# Fitting a minibinder to the aromatic surface of ribonuclease H

This site on bacterial ribonuclease H poses a mixed chemical problem. Tryptophans, a tyrosine and a leucine offer nonpolar surface to cover, but they lie among asparagines and lysines that need hydrogen-bond partners if they give up their water.

Target sequence: MKTICLFSDGSCLGNPGPGGWAYILEYGNFKKSASGSQKLTTNNQMEIKAVIEGLKALKEPCIVNLYTDSSYVANAINLWLENWIKKGFKNVKNVELWKELCTLLSVHKVSANWVKAHNGHPQNEECDTLARNEAMKVKE

Starting minibinder, 74 residues: MIYTIIHRLGGRPFTFSVPALDDAAMRERFIEQVQRKFHLDPDDEDERAAAENQADDILPALKRAVATGGEVEQ

Structure prediction before any mutation:
Amino acid sequence: MKTICLFSDGSCLGNPGPGGWAYILEYGNFKKSASGSQKLTTNNQMEIKAVIEGLKALKEPCIVNLYTDSSYVANAINLWLENWIKKGFKNVKNVELWKELCTLLSVHKVSANWVKAHNGHPQNEECDTLARNEAMKVKE
Amino acid sequence: MIYTIIHRLGGRPFTFSVPALDDAAMRERFIEQVQRKFHLDPDDEDERAAAENQADDILPALKRAVATGGEVEQ
């Protein structure tokens, strides 16, 4: 299996409000990025969506090192989703996004690395810029 | 009196210490510790719900520890 670095970020102008998501995939010298917007969403929904879109871009099962500044997303992937599934997502927010992510986590071996925002992580800073620009595109 | 509980997530142990209080107060103290340990925003509805979910997994084990006067591992 290939080992891929996935960098992701979500942004929202207001919470809820116009939002954007972005990811960067890196493998050796290969780099791919993408971003998108959603007119009415939340910060956490965009953080989850960024990871979903990054994983969906993979053409085969991979080992994925995820770098996110979202402790919510990182803790869910590393620690909480197993129990949430067992409990049928009782008292959990964003269930449909988590279910979609769980399908992708069954294909790829994902480990999340929580990184502190604005702390010298260039790929995550690039994702932040891309996501915020996307949110601005749908601001009204 | 302070009760200490060891709770395992993904095979990793996490230690929580809670003073002996009524159930609602103990739950709030667990939520606060989860928020600190996992860097969750107490004012974000999604992150609060995640912290509450985690605290509610631990609370039954704590109540057993209070009844027995001992340390509990889940």

All structures and binding effects described here are inferred by computation, and none has been measured. Each candidate is made from the best design so far, called the parent, and is judged against it.

## The acidic loop and the face of helix 2

The first candidate is D46Y, near the start of the binder's helix 2. D46 hydrogen-bonds to target N44 and N94 and rests against target N44, Y72 and K93. The replacement is predicted to diminish binding sharply. No reliable placement of the binder emerges, perhaps because a large ring cannot fit where the short carboxylate sits.

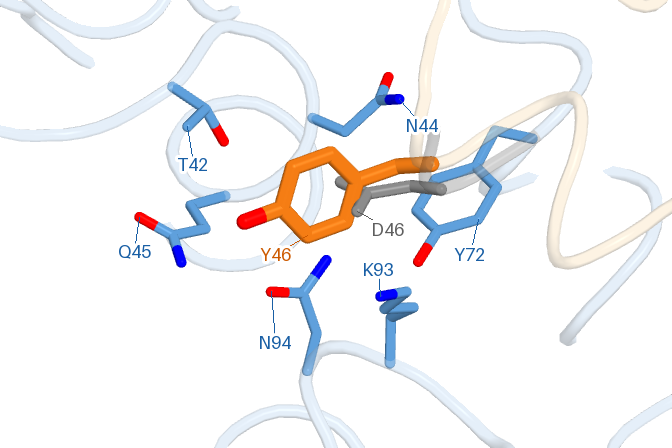
D46Y, with the old side chain in gray, the new one in orange, and target residues including N44, Y72, K93 and N94 in blue. The close-ups each come from a single predicted structure, whose polar contacts are dashed; only those that persist from model to model count as bonds in the text.

D44E lengthens an acidic side chain in the loop between the binder's helices, where D44 hydrogen-bonds to target N44. The calculation sees little difference, and the parent stays. The glutamate bonds to target N15 instead, while binder E47 picks up target N44, so the exchange may simply balance out.

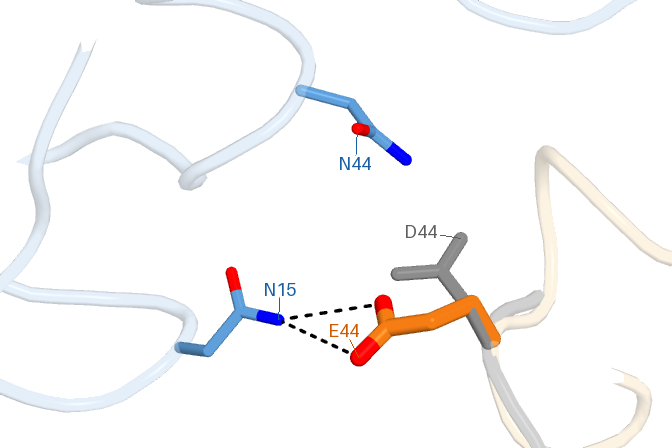
D44E beside target N15 and N44.

D46P puts a proline in place of the aspartate that links target N44 and N94. This is computed to be unfavorable. Proline still lies against target Y72 and K93 but cannot form those hydrogen bonds, and binder A50 loses touch with target Y72. New bonds from binder E52 to target N91 and from binder Q54 to target W80 apparently do not compensate.

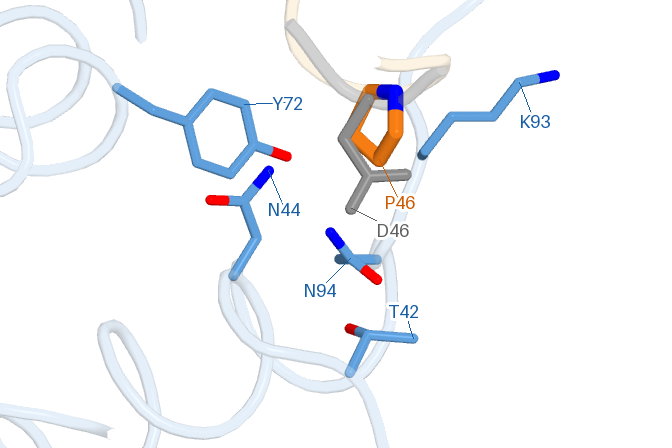
D46P with target N44, Y72, K93 and N94.

Farther along helix 2, D57R reverses the charge of a residue that forms a salt bridge with target K87. The calculation strongly disfavors it. The binder has no dependable pose, and repulsion between the arginine and that lysine is a plausible cause.

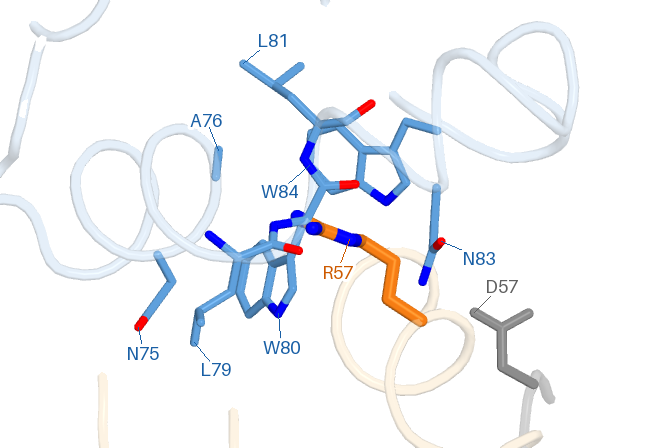
D57R overlaid on the parent's pose, near target L79, W80, N83 and W84.

D46G removes the side chain that bonds to target N44 and N94 altogether. Binding is predicted to diminish. Glycine only grazes target Y72 and K93, and although binder E47 gains a bond to target N44, binder H39, A49 and A50 lose their packing on target W114, K93 and Y72, respectively. The aspartate seems to help seat its neighbors.

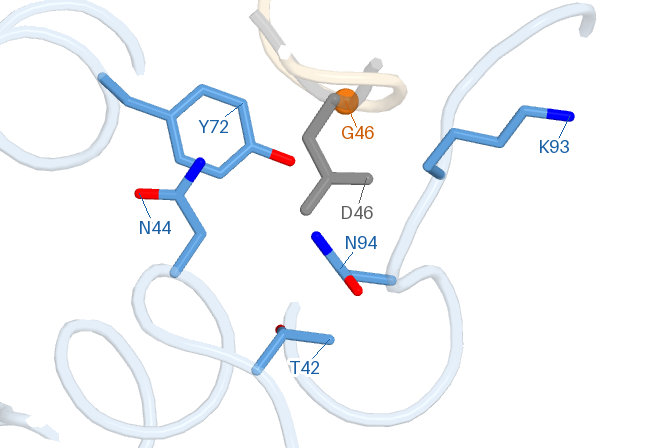
D46G among target N44, Y72, K93 and N94.

E47Q+N53S alters two places on helix 2. E47 lies against target Y72, while N53 hydrogen-bonds to target K87 and the backbone of target K90. The pair is favored by the calculation and becomes the parent. Q47 keeps the tyrosine contact and adds a hydrogen bond to target N44, S53 bonds to target W84 and K87, and binder F14 now meets target L79. Better-matched polar groups may explain the gain, but neither replacement can be credited alone.

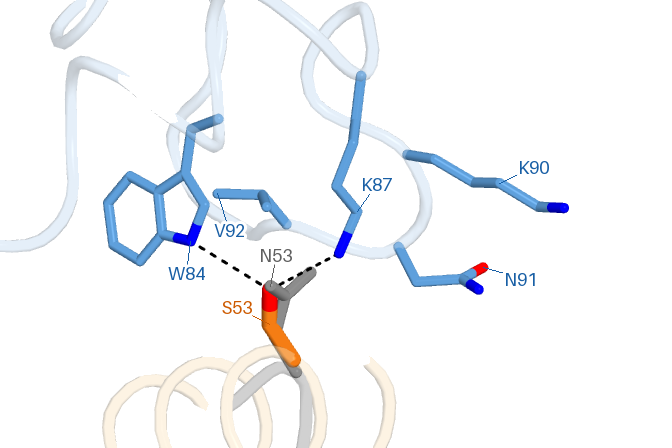
N53S with target W84, K87, K90, N91 and V92.

A50L enlarges a helix 2 residue whose methyl group nestles among target Y72, W80 and W84. A large loss of binding is predicted. Leucine touches the same rings, but binder Q47 loses its bond to target N44, and binder S53 its bonds to target W84 and K87. The extra bulk probably displaces the helix, at a cost that a new backbone bond from binder G10 to target L79 does not repay.

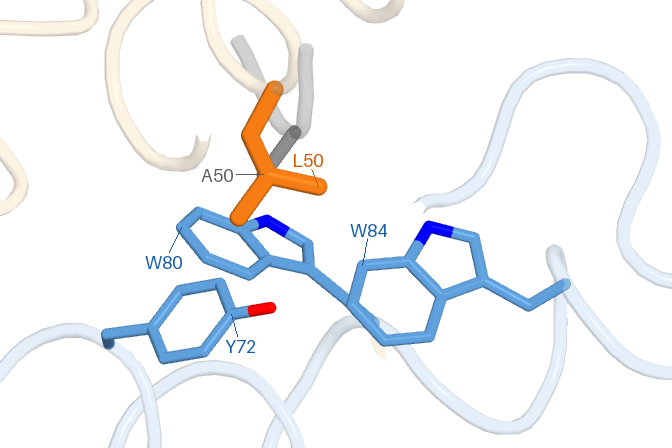
A50L facing target Y72, W80 and W84.

## The end of helix 1 and the margins of helix 2

In helix 1, F38I exchanges a ring for a branched aliphatic side chain. F38 covers target N75, L79 and W80, and its backbone hydrogen-bonds to that asparagine. The change is computed to be highly unfavorable. No well-defined complex results, which suggests that isoleucine lacks the reach or flat face this patch needs.

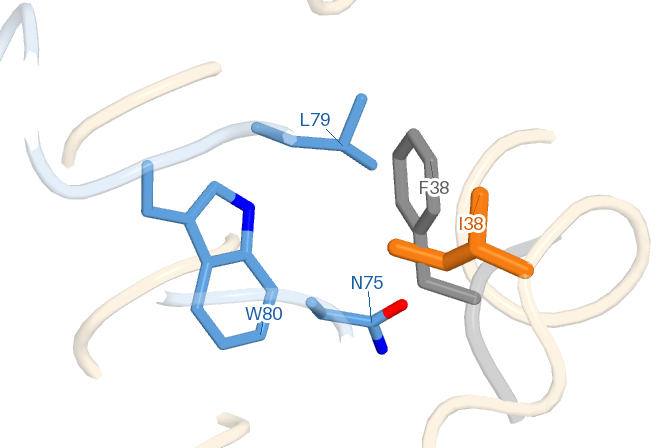
F38I next to target N75, L79 and W80.

E45D shortens an acid at the start of helix 2 that only brushes target K93. Predicted binding is essentially unchanged, and the parent is retained. Aspartate makes no lasting target contact, but in this parent there seems to be little to lose.

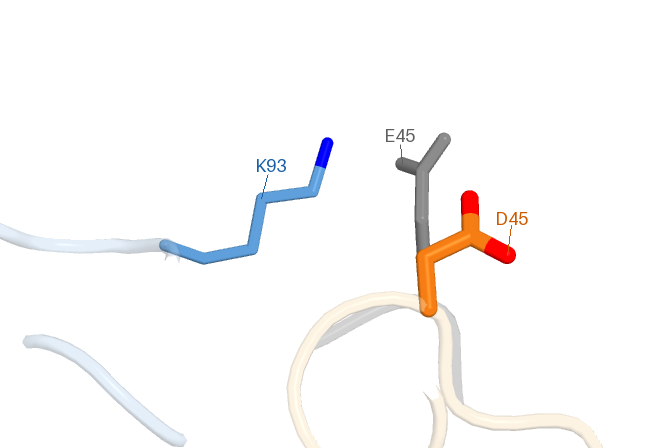
E45D and target K93.

P60A replaces a proline within helix 2 that has no persistent contact with the target. It is predicted to boost binding and is carried forward. Alanine does not engage the target either, so the contacts offer no explanation. One possibility is that restoring the backbone amide hydrogen steadies the helix that carries much of the interface.

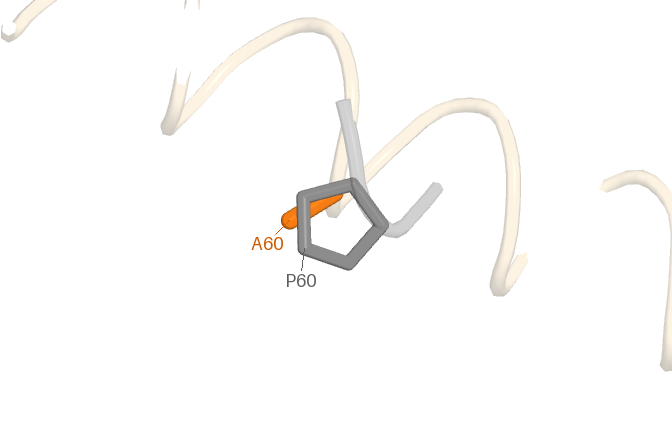
P60A, with no target residue near enough to be drawn.

V66I adds a carbon later in the same helix, where the valine has no regular target partner. The calculation is indifferent, so valine stays. Isoleucine is likewise uninvolved, as one might expect for a conservative change away from the interface.

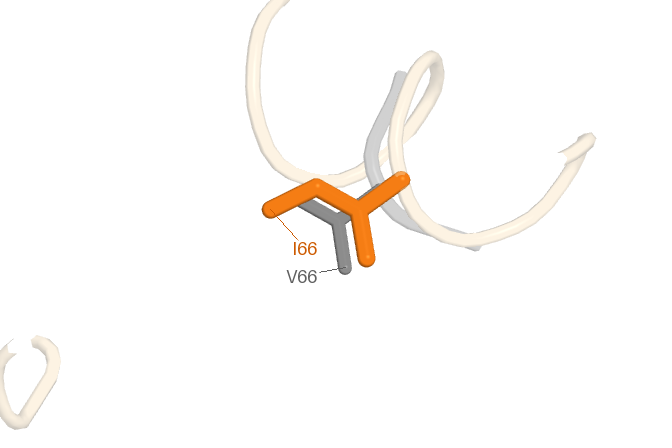
V66I, with no target residue close enough to show.

## Around the connecting loop and target W80

Back in the loop, D44L trades the aspartate that bonds to target N44 for a hydrocarbon of similar shape. This candidate is heavily disfavored by the calculation. Leucine merely skims target N15 and N44, presumably because it offers their amides no hydrogen-bond partner.

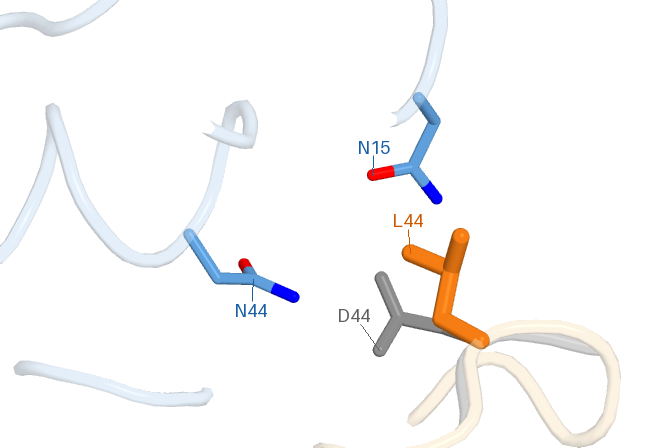
D44L near target N15 and N44.

Q54R introduces a positive charge on helix 2, where the glutamine leans on target W80. The replacement is predicted to diminish binding. Arginine makes only glancing contact with target L79 and W80, and binder L9 leaves target L79, although binder D57 gains a bond to target N83. A long, charged side chain probably sits poorly on this nonpolar patch.

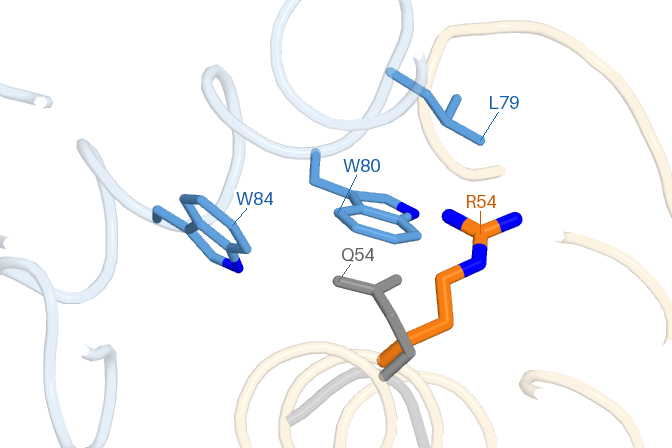
Q54R with target L79, W80 and W84.

D44E now returns on a parent carrying E47Q+N53S+P60A, in which D44 still bonds to target N44. Here it is computed to be very unfavorable, in contrast to its earlier neutral result. The glutamate keeps that hydrogen bond, so the contacts do not account for the drop. Tolerance for the longer side chain appears to depend on the rest of the binder.

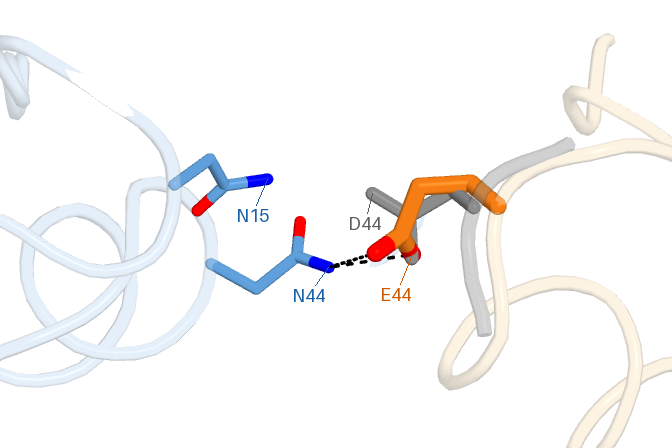
D44E alongside target N15 and N44.

L40F places a ring at a loop position where leucine rests on target W80. The calculation disfavors it by a wide margin. Phenylalanine spreads over target S71, Y72, N75 and W80, but binder A50 parts from target Y72, and binder E45 loses the packing and salt bridge that it has with target K93 in this parent. The ring may win its contacts by wedging helix 2 away.

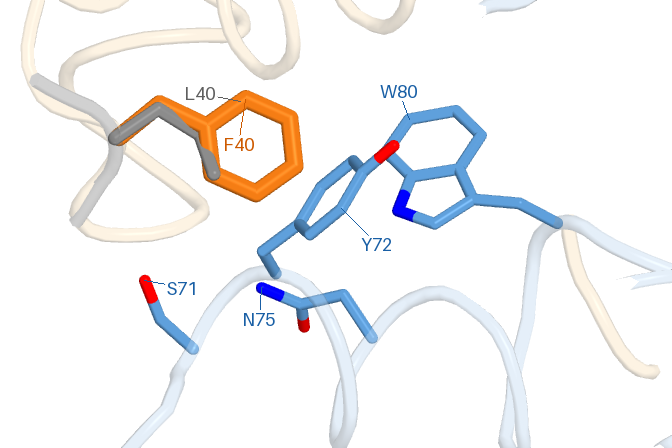
L40F amid target S71, Y72, N75 and W80.

On strand 1, L9M substitutes an unbranched side chain for a leucine that touches target L79. This is computed to be favorable, and the candidate becomes the parent. Methionine reaches target W80, binder G10 forms a backbone-to-backbone hydrogen bond with target L79, and binder D57 bonds to target N83. The flexible side chain likely lets the adjoining backbone settle against the target.

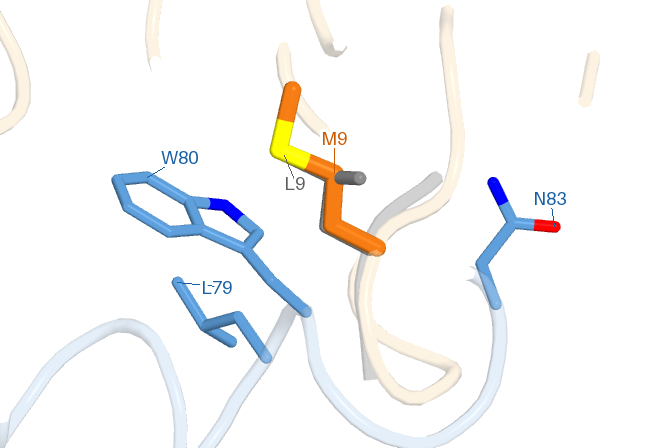
L9M beside target L79, W80 and N83.

E45F+D46N neutralizes adjacent acids at the start of helix 2. E45 forms a salt bridge with target K93, and D46 bonds to target N44 and N94. Together the replacements are predicted to diminish binding greatly. N46 preserves the aspartate's contacts and binder L40 gains target S71, but F45 finds no stable partner. Loss of negative charge near the lysine is a reasonable explanation, though the share of each replacement is unknown.

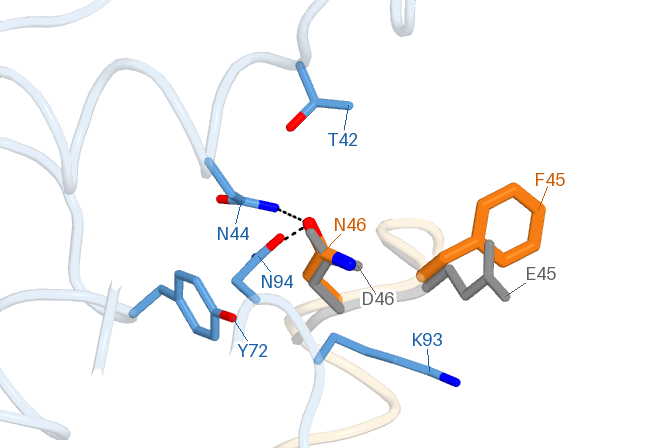
E45F+D46N with target N44, Y72, K93 and N94.

L40P puts proline into the loop in place of the leucine lying against target W80. It is strongly disfavored by the calculation. The binder cannot be placed with confidence, possibly because proline both removes that packing and restricts the loop's backbone.

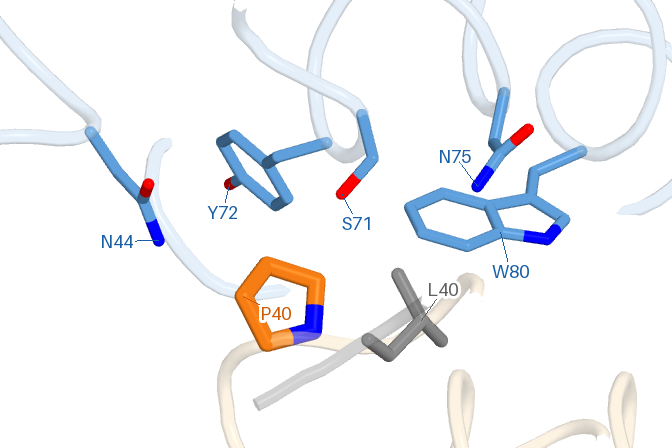
L40P with target N44, S71, Y72, N75 and W80.

## The assembled interface

The best design overall carries L9M+E47Q+N53S+P60A. Its interface is confidently modelled, and the calculation favors it greatly over the start.

Final sequence: MIYTIIHRMGGRPFTFSVPALDDAAMRERFIEQVQRKFHLDPDDEDQRAAAESQADDILAALKRAVATGGEVEQ

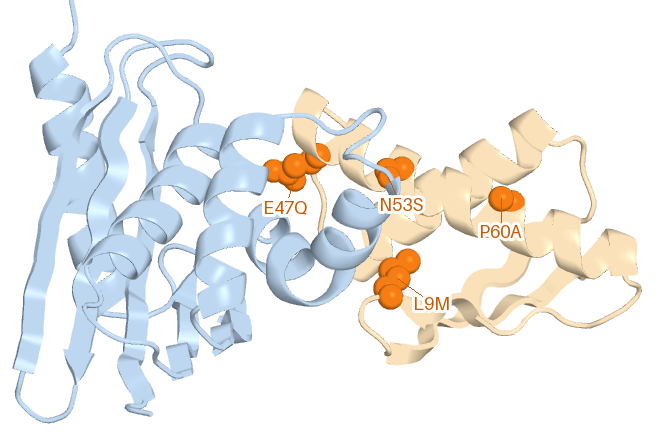
The whole final complex, with the target in pale blue, the binder in pale orange, and side chains that differ from the start as orange spheres.

The predictions favor a closely fitted nonpolar center around target W80. The binder supplies an aromatic ring at F38, a flexible chain at M9, a medium aliphatic one at L40, a small one at A50 and a neutral amide at Q54. Nearby, binder F14 covers target L79 and binder H39 meets target W114, while the backbones of binder G10, F38 and H39 hydrogen-bond to target L79, N75 and S71, respectively.

Around that center, they favor polar and acidic side chains: short carboxylates at binder D44 and D46 facing the target's asparagines, and negative charges at binder E45 and D57 opposite target K93 and K87. Binder Q47 and S53 are supported only as a pair, and S53 shows no steady target contact in the final model. Away from the target, alanine is preferred to proline at binder position 60.

The changes to avoid in the binder, according to the calculations, are extra bulk at 40 or 50, proline at 40, isoleucine at 38, arginine at 54 or 57, and loss of the aspartates at 44 and 46. On this surface, a larger side chain that covers more of the target can still lower predicted binding, most likely by unseating its neighbors.